# Designing a minibinder against a GYD domain-containing protein

The target was a GYD domain-containing protein from Methanosarcinaceae.

Target sequence: MLFMISLEHTPEQCFGREEYKEEMKQWAGEMRSSAEKLGIKINGAYVCPNEHIFYFILESDSLKAISEFFKPPMLTHHTGKISPIMTIEEATEGTSLLEK

Starting minibinder: MKHYSIKYDENDAEEVRRQAKEIARQLDNPEARRELIEKLDKIDDPTDILLLAIKYPLEQDNASVTWTPVRN

Structure prediction before any mutation:
């Protein structure tokens, strides 16, 4: 199952603490190995530094795996949105989403 | 098009549970509503409650979910 995930914080939400920055740096450095352990395929991982937003396109059959992937501080210290998505090609093959 | 929102306070599991139950009542599938409410009554960890409130709308209603941490 394919998901689009955004995680954002404002400067007020960032707390401005070195321990928070260090935790984020550690999480980013472990990101790919964590996904491998959890059976998550990372189709995209991006950041918009000016807006303080992370964007992920993840493939997983387990929402529990996704929750472990975004363990604190990611899950609990960001405003986040998760949406199920499909490719445009998938949406047009069955005509179910584009025809009704 | 369904979109659900929940405010997450890691220090107030009862408030997170209350919001998760409100989400449960909006699900289209009656069995999913009952099942989620039953699980929410048994779970004490606010992170696990939040995850259920995200899981069910995604799986049952093909909906998106937004969560916002409450600043402490």

Every structure and outcome described here was predicted by computation, and none was measured in an assay.

## L50V, E59S and W67F

With L50V, E59S and W67F, the modelled interface improved, and this variant became the incumbent.

Let's begin on the binder's second strand. Trp67 had rested against target Leu7, Leu75, Gly80 and Lys81, hydrogen bonding to the backbone of Leu75 and His78. Phenylalanine gave up those side-chain bonds, kept the backbone pairing with target Gly80, and settled among Phe70, Leu75 and Ile82. On the binder's third helix, Val50 met target Leu75 more fully than leucine had, while Ser59 largely withdrew from target Leu63. A snugger hydrophobic fit was plausible, though no single change could take the credit.

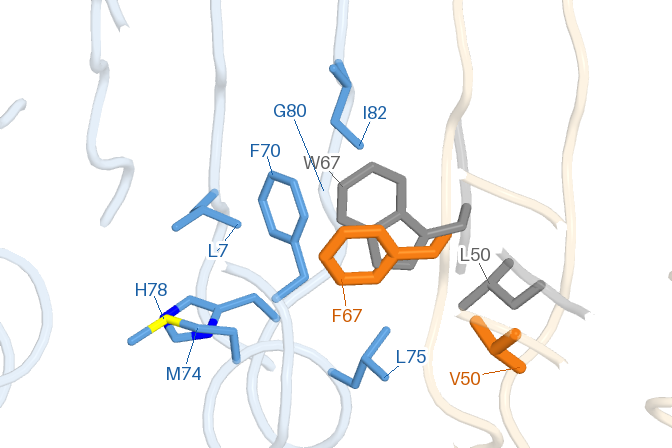
W67F and L50V near target Phe70, Leu75 and Ile82, with old side chains gray, new ones orange and target residues blue. In every panel, a dashed line is a polar contact in that particular model; the text follows the consensus of the predictions, so the two can differ.

## S59E and F67W

Reversing two of those changes, with S59E and F67W, gave a poorer predicted binder. Glu59 returned to target Leu63, and Trp67 recovered its hydrogen bonds but left target Phe70 and Ile82. Val50 was still present, so the serine, the phenylalanine or both mattered. Notice that extra hydrogen bonds did not guarantee a better design.

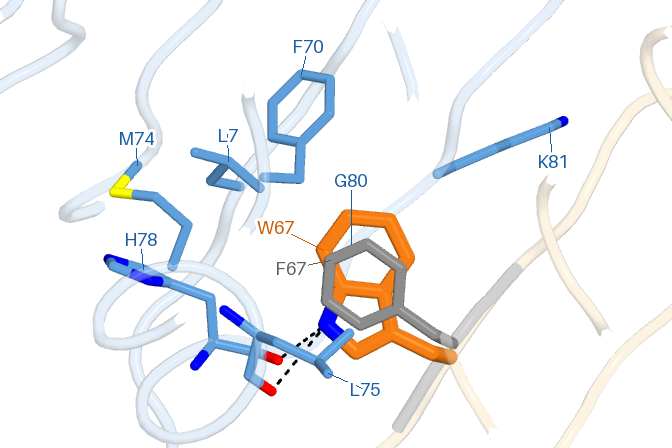
F67W beside target Leu7, Phe70, Leu75 and His78.

## E10D and A63Y

Predicted binding was much weaker with E10D and A63Y. Shortening the binder's loop residue Glu10 removed a faint contact with target Thr76, and Tyr63 only grazed target Pro84, as alanine had. Binder Leu51 also lost target Glu68. These small shifts did not explain so large a decline.

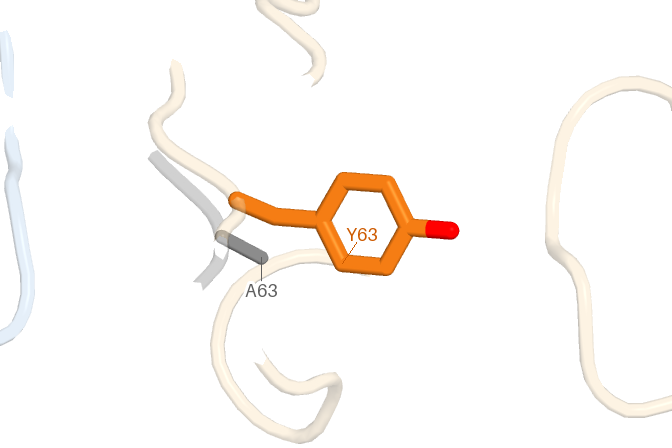
A63Y, with no target residue near enough to be drawn.

## Y8R, I54E and K55F

The combination of Y8R, I54E and K55F was predicted to be severely damaging. In the incumbent, Tyr8 lay against target Leu75 and Thr76, Ile54 against Ser67, and Lys55 against Leu63 and Lys64. The variant could not be placed reliably on the target. Putting charges where an aromatic ring and an aliphatic side chain had packed may have been costly, but the bulky Phe55 was also a suspect.

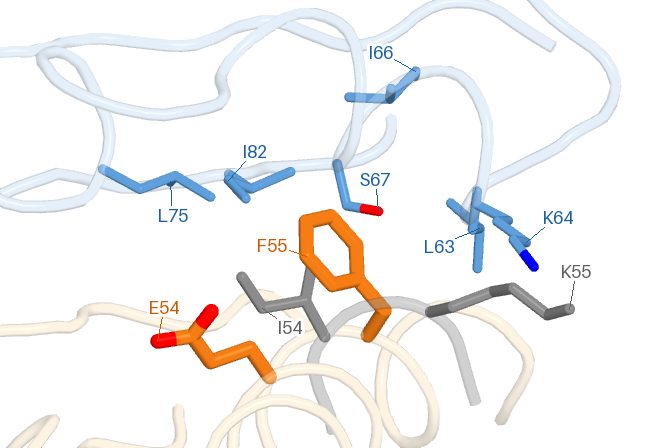
K55F and I54E near target Leu63, Lys64 and Ser67.

## S64G, F67Y and P69H

The modelled interface deteriorated sharply under S64G, F67Y and P69H, all on the binder's second strand. Glycine loosened the contact that Ser64 had made with target Ser83. Tyr67 retained target Phe70 and Leu75 but lost Ile82. His69 gained a hydrogen bond to the backbone of target Thr76, while giving up proline's contact with His78. Perhaps glycine made the strand too flexible, or tyrosine's hydroxyl sat poorly among nonpolar neighbors.

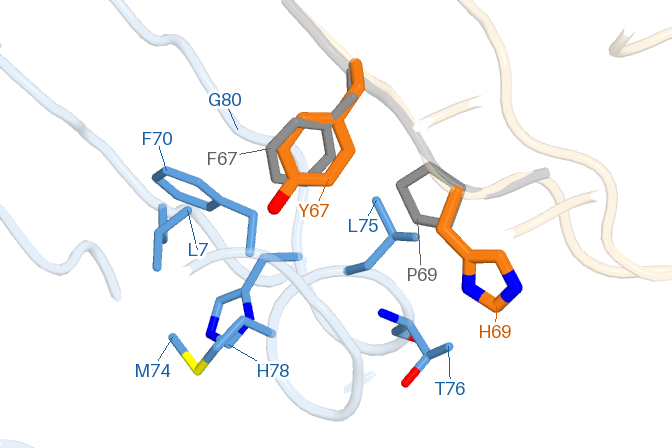
F67Y and P69H near target Phe70, Leu75, Thr76 and His78.

## K39L and T47S

For K39L and T47S the predicted effect was positive, and both were carried into the new incumbent. Position 39, on the binder's second helix, had no lasting contact with the target as either lysine or leucine. Ser47 sat against target Pro72, just as threonine had. A turn farther along, binder Leu51 traded target Glu68 for Phe70, a more natural partner for leucine. Losing threonine's methyl group may have let the helix settle, or Leu39 may have acted through the binder's fold.

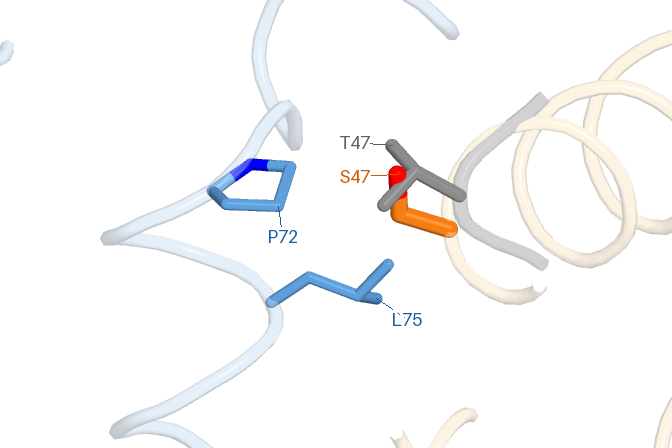
T47S beside target Pro72 and Leu75.

## P46A, K55A and N62G

P46A, K55A and N62G together weakened predicted binding. Binder positions 46 and 62 made no persistent target contact before or after, and Ala55 still reached target Leu63, as lysine had. The clearer difference was at binder Leu51, which left target Phe70 for Ser67 and Glu68, gaining a hydrogen bond to Ser67. That suggested a shift of the helix away from a useful hydrophobic partner.

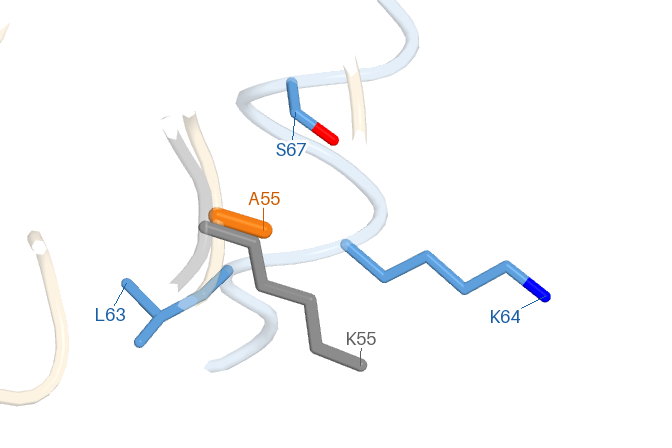
K55A near target Leu63, Lys64 and Ser67.

## K42Q and K55A

Pairing K42Q with K55A produced a far poorer predicted binder. Neither lysine nor glutamine at binder position 42 engaged the target, and this time Ala55 only brushed target Leu63. Contacts fell away along the binder's third helix: Leu51 lost target Phe70, Ile54 lost Ser67 and Leu58 lost Phe3. Lysine's long hydrocarbon stem may have helped seat this helix, although K42Q could also have contributed.

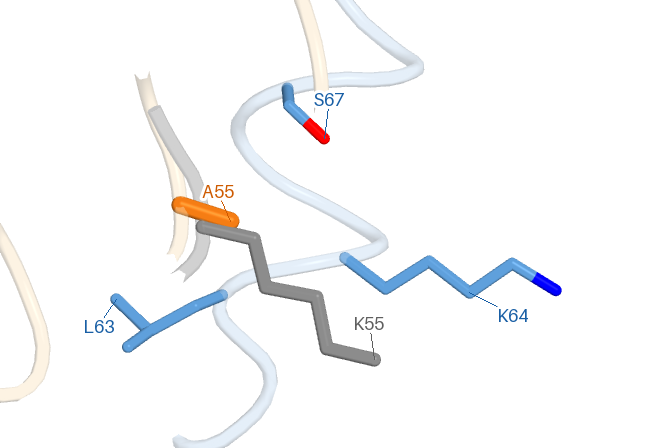
K55A with target Leu63, Lys64 and Ser67.

## R17K, I43T and N62G

The predicted effect of R17K, I43T and N62G was negative. None of these binder positions held a steady target contact with either side chain. Binder Leu51 even picked up target Glu68, and Lys55 picked up Lys64. The contacts offered no explanation, so any cost may have lain within the binder.

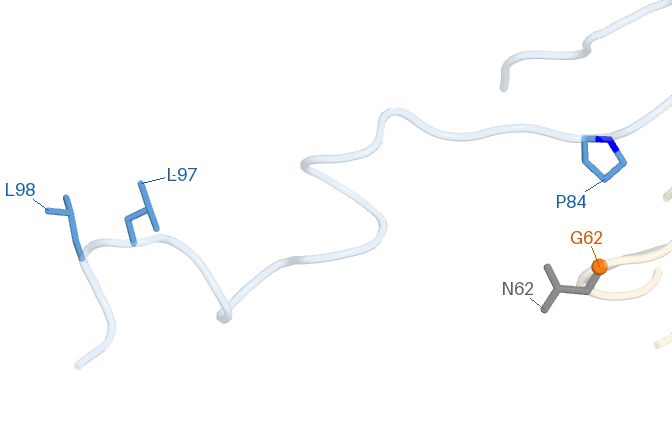
N62G near target Pro84, Leu97 and Leu98.

## R17K and N62G

With R17K and N62G alone, the modelled interface again deteriorated, so the decline did not require I43T. Both sites still lacked stable contact with the target, while binder Leu51 gained target Ser67 and Glu68, and Ile54 gained Ile82. Glycine might have loosened the loop leading into the binder's second strand, but its effect could not be separated from that of Lys17.

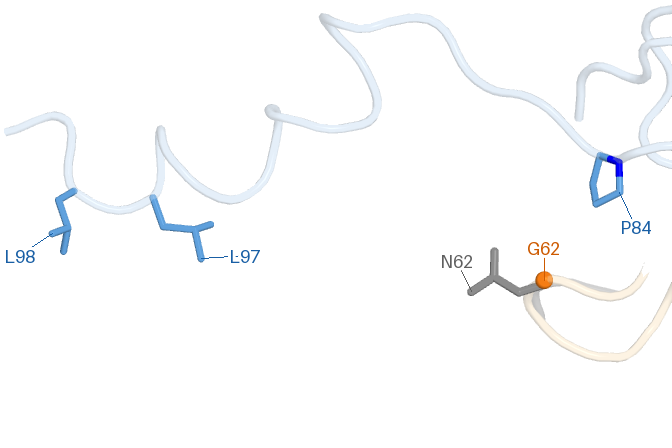
N62G with target Pro84, Leu97 and Leu98.

## E35Q, K42Q and K55A

E35Q, K42Q and K55A were predicted to be strongly damaging. Binder positions 35 and 42 stayed out of the interface, and Ala55 made only glancing contact with target Leu63 and Ser67. We saw this pattern with K42Q and K55A before: binder Leu51, Ile54 and Leu58 lost target Phe70, Ser67 and Phe3, respectively. Neutralizing Glu35 brought no rescue.

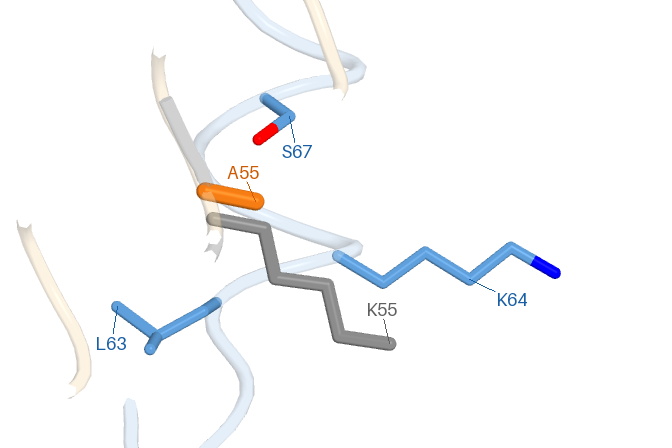
K55A alongside target Leu63, Lys64 and Ser67.

## S47P, L51F and P69I

Predicted binding became far weaker with S47P, L51F and P69I. Consider what the incumbent had here. Ser47 touched target Pro72, Leu51 nestled against Phe70, Lys71 and Leu75, and Pro69 met Thr10, Thr76, His78 and Thr79. No trustworthy arrangement emerged for the variant. Phenylalanine may have crowded the leucine's site, while adding one proline and removing another could have reshaped the backbone.

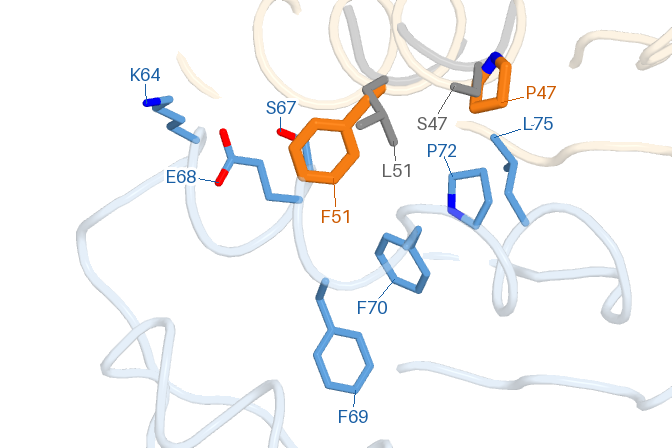
L51F and S47P near target Phe70, Pro72 and Leu75, with the variant laid onto the incumbent's pose.

## Y8L, L58V and S64H

A much poorer predicted binder also came from Y8L, L58V and S64H. Binder Tyr8 had covered target Leu75 and Thr76, Leu58 had reached Phe3 and Ile82, and Ser64 had adjoined Ser83. The variant's placement was too uncertain to read new contacts. The smaller residues at 8 and 58 may have fallen short of their partners, and histidine may have crowded the paired strands.

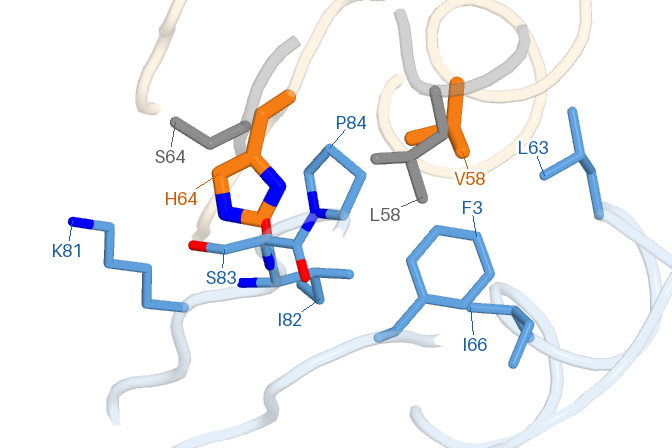
L58V and S64H near target Phe3, Ile82 and Ser83, with the variant overlaid on the incumbent's pose.

## K55A and N62G

K55A with N62G had a negative predicted effect, as it had when P46A accompanied them. Ala55 kept contact with target Leu63, and position 62 remained unengaged. Binder Phe67 gained target Leu7, but Leu51 once more exchanged Phe70 for Ser67. Every variant containing K55A lost that Phe70 contact, which hinted at a role for lysine in positioning the helix, although the change was never tried alone.

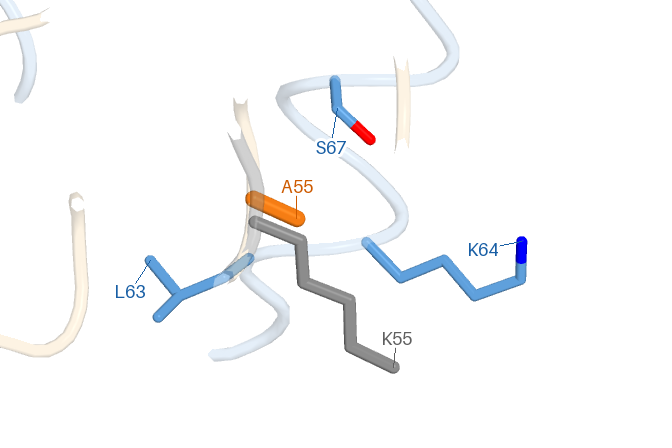
K55A beside target Leu63, Lys64 and Ser67.

## I43T and P46A

The modelled interface deteriorated with I43T and P46A. These residues, in the binder's loop and at the start of its third helix, had no sustained target contact in either form. Yet binder Leu51 slipped from target Phe70 toward Glu68. The isoleucine and proline may have helped set the helix's position from a distance.

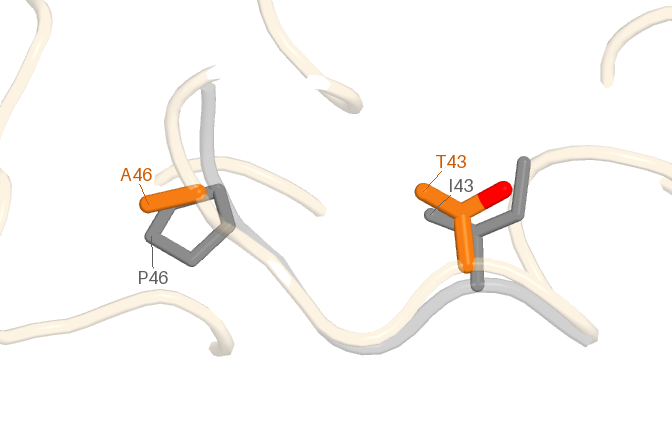
I43T and P46A, with no target residue close enough to be drawn.

## S47H, A63G and F67M

For S47H, A63G and F67M, the predicted effect was heavily negative. Binder Ser47 had met target Pro72, Ala63 had skimmed Ile82 and Pro84, and Phe67 had sat among Phe70, Leu75, Gly80 and Ile82. The modelling found no convincing way to dock the variant. Flexible methionine may have been a poor substitute for a flat ring, though histidine's bulk or glycine's freedom could also have mattered.

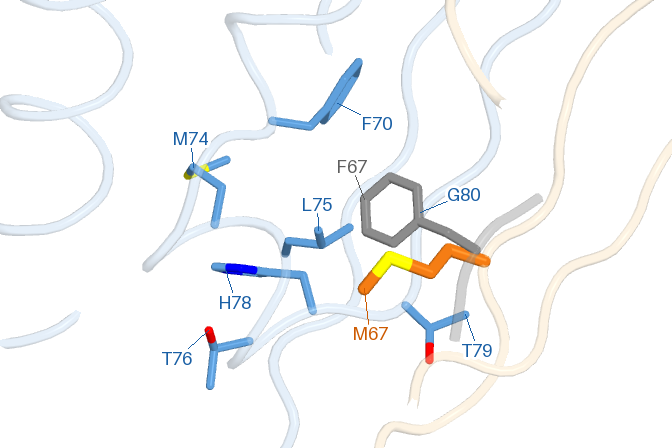
F67M near target Phe70, Leu75 and Gly80, with the variant superimposed on the incumbent's pose.

## S47T, A63Y and R71Q

S47T, A63Y and R71Q left predicted binding far weaker. Thr47 kept serine's contact with target Pro72. Tyr63 only grazed target Pro84, losing alanine's light touch on Ile82, and Gln71 skimmed target Thr10 and Glu12 much as arginine had. More centrally, binder Leu51 lost target Phe70, and Phe67 lost Ile82. Both variants carrying A63Y declined steeply, which cast suspicion on the tyrosine without isolating it.

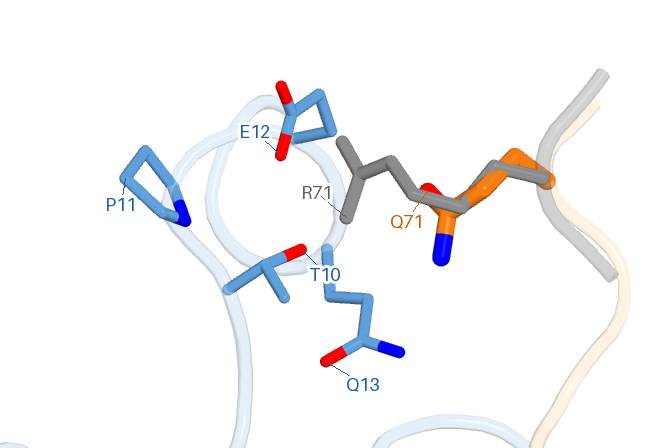
R71Q near target Thr10, Pro11, Glu12 and Gln13.

## The resulting design

The best design overall carried K39L, T47S, L50V, E59S and W67F. It was a far better predicted binder than the starting design, and its interface was modelled with confidence.

Final sequence: MKHYSIKYDENDAEEVRRQAKEIARQLDNPEARRELIELLDKIDDPSDIVLLAIKYPLSQDNASVTFTPVRN

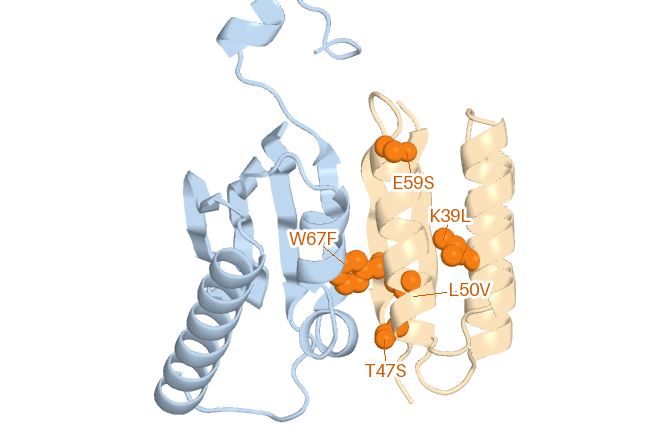
The whole final complex, with the target pale blue, the binder pale orange and side chains that differ from the start as orange spheres.

## What this target wanted

So what should we take away? The predictions favored a binder that paired a strand with the target's and laid a helix over the hydrophobic surface beside it. Binder Val65 and Phe67 supplied the backbone hydrogen bonds, to target Ile82 and Gly80. Designs with phenylalanine at 67, nestled among target Phe70, Leu75 and Ile82, fared best. A small Ser64 against target Ser83 and Pro69 against Thr76 and His78 flanked that core, while the aromatic Tyr8 covered Leu75 and Thr76.

Along the binder's helix, the predictions favored a small serine at 47 by target Pro72, followed by aliphatic side chains: Val50 on Leu75, Leu51 on Phe70 and Leu75, Ile54 on Ser67, and Leu58 on Phe3 and Ile82. The long Lys55 lay against target Leu63. Leu39 and Ser59 accompanied the gains without a clear contact role.

The predictions disfavored variants that put charge at binder positions 8 and 54, added bulk at 47, 51, 63 or 64, shortened Lys55, replaced Phe67, or introduced glycine at 62 to 64. Even changes away from the interface could carry a predicted cost. Because changes always came in groups, these preferences applied more securely to the combinations than to any single residue.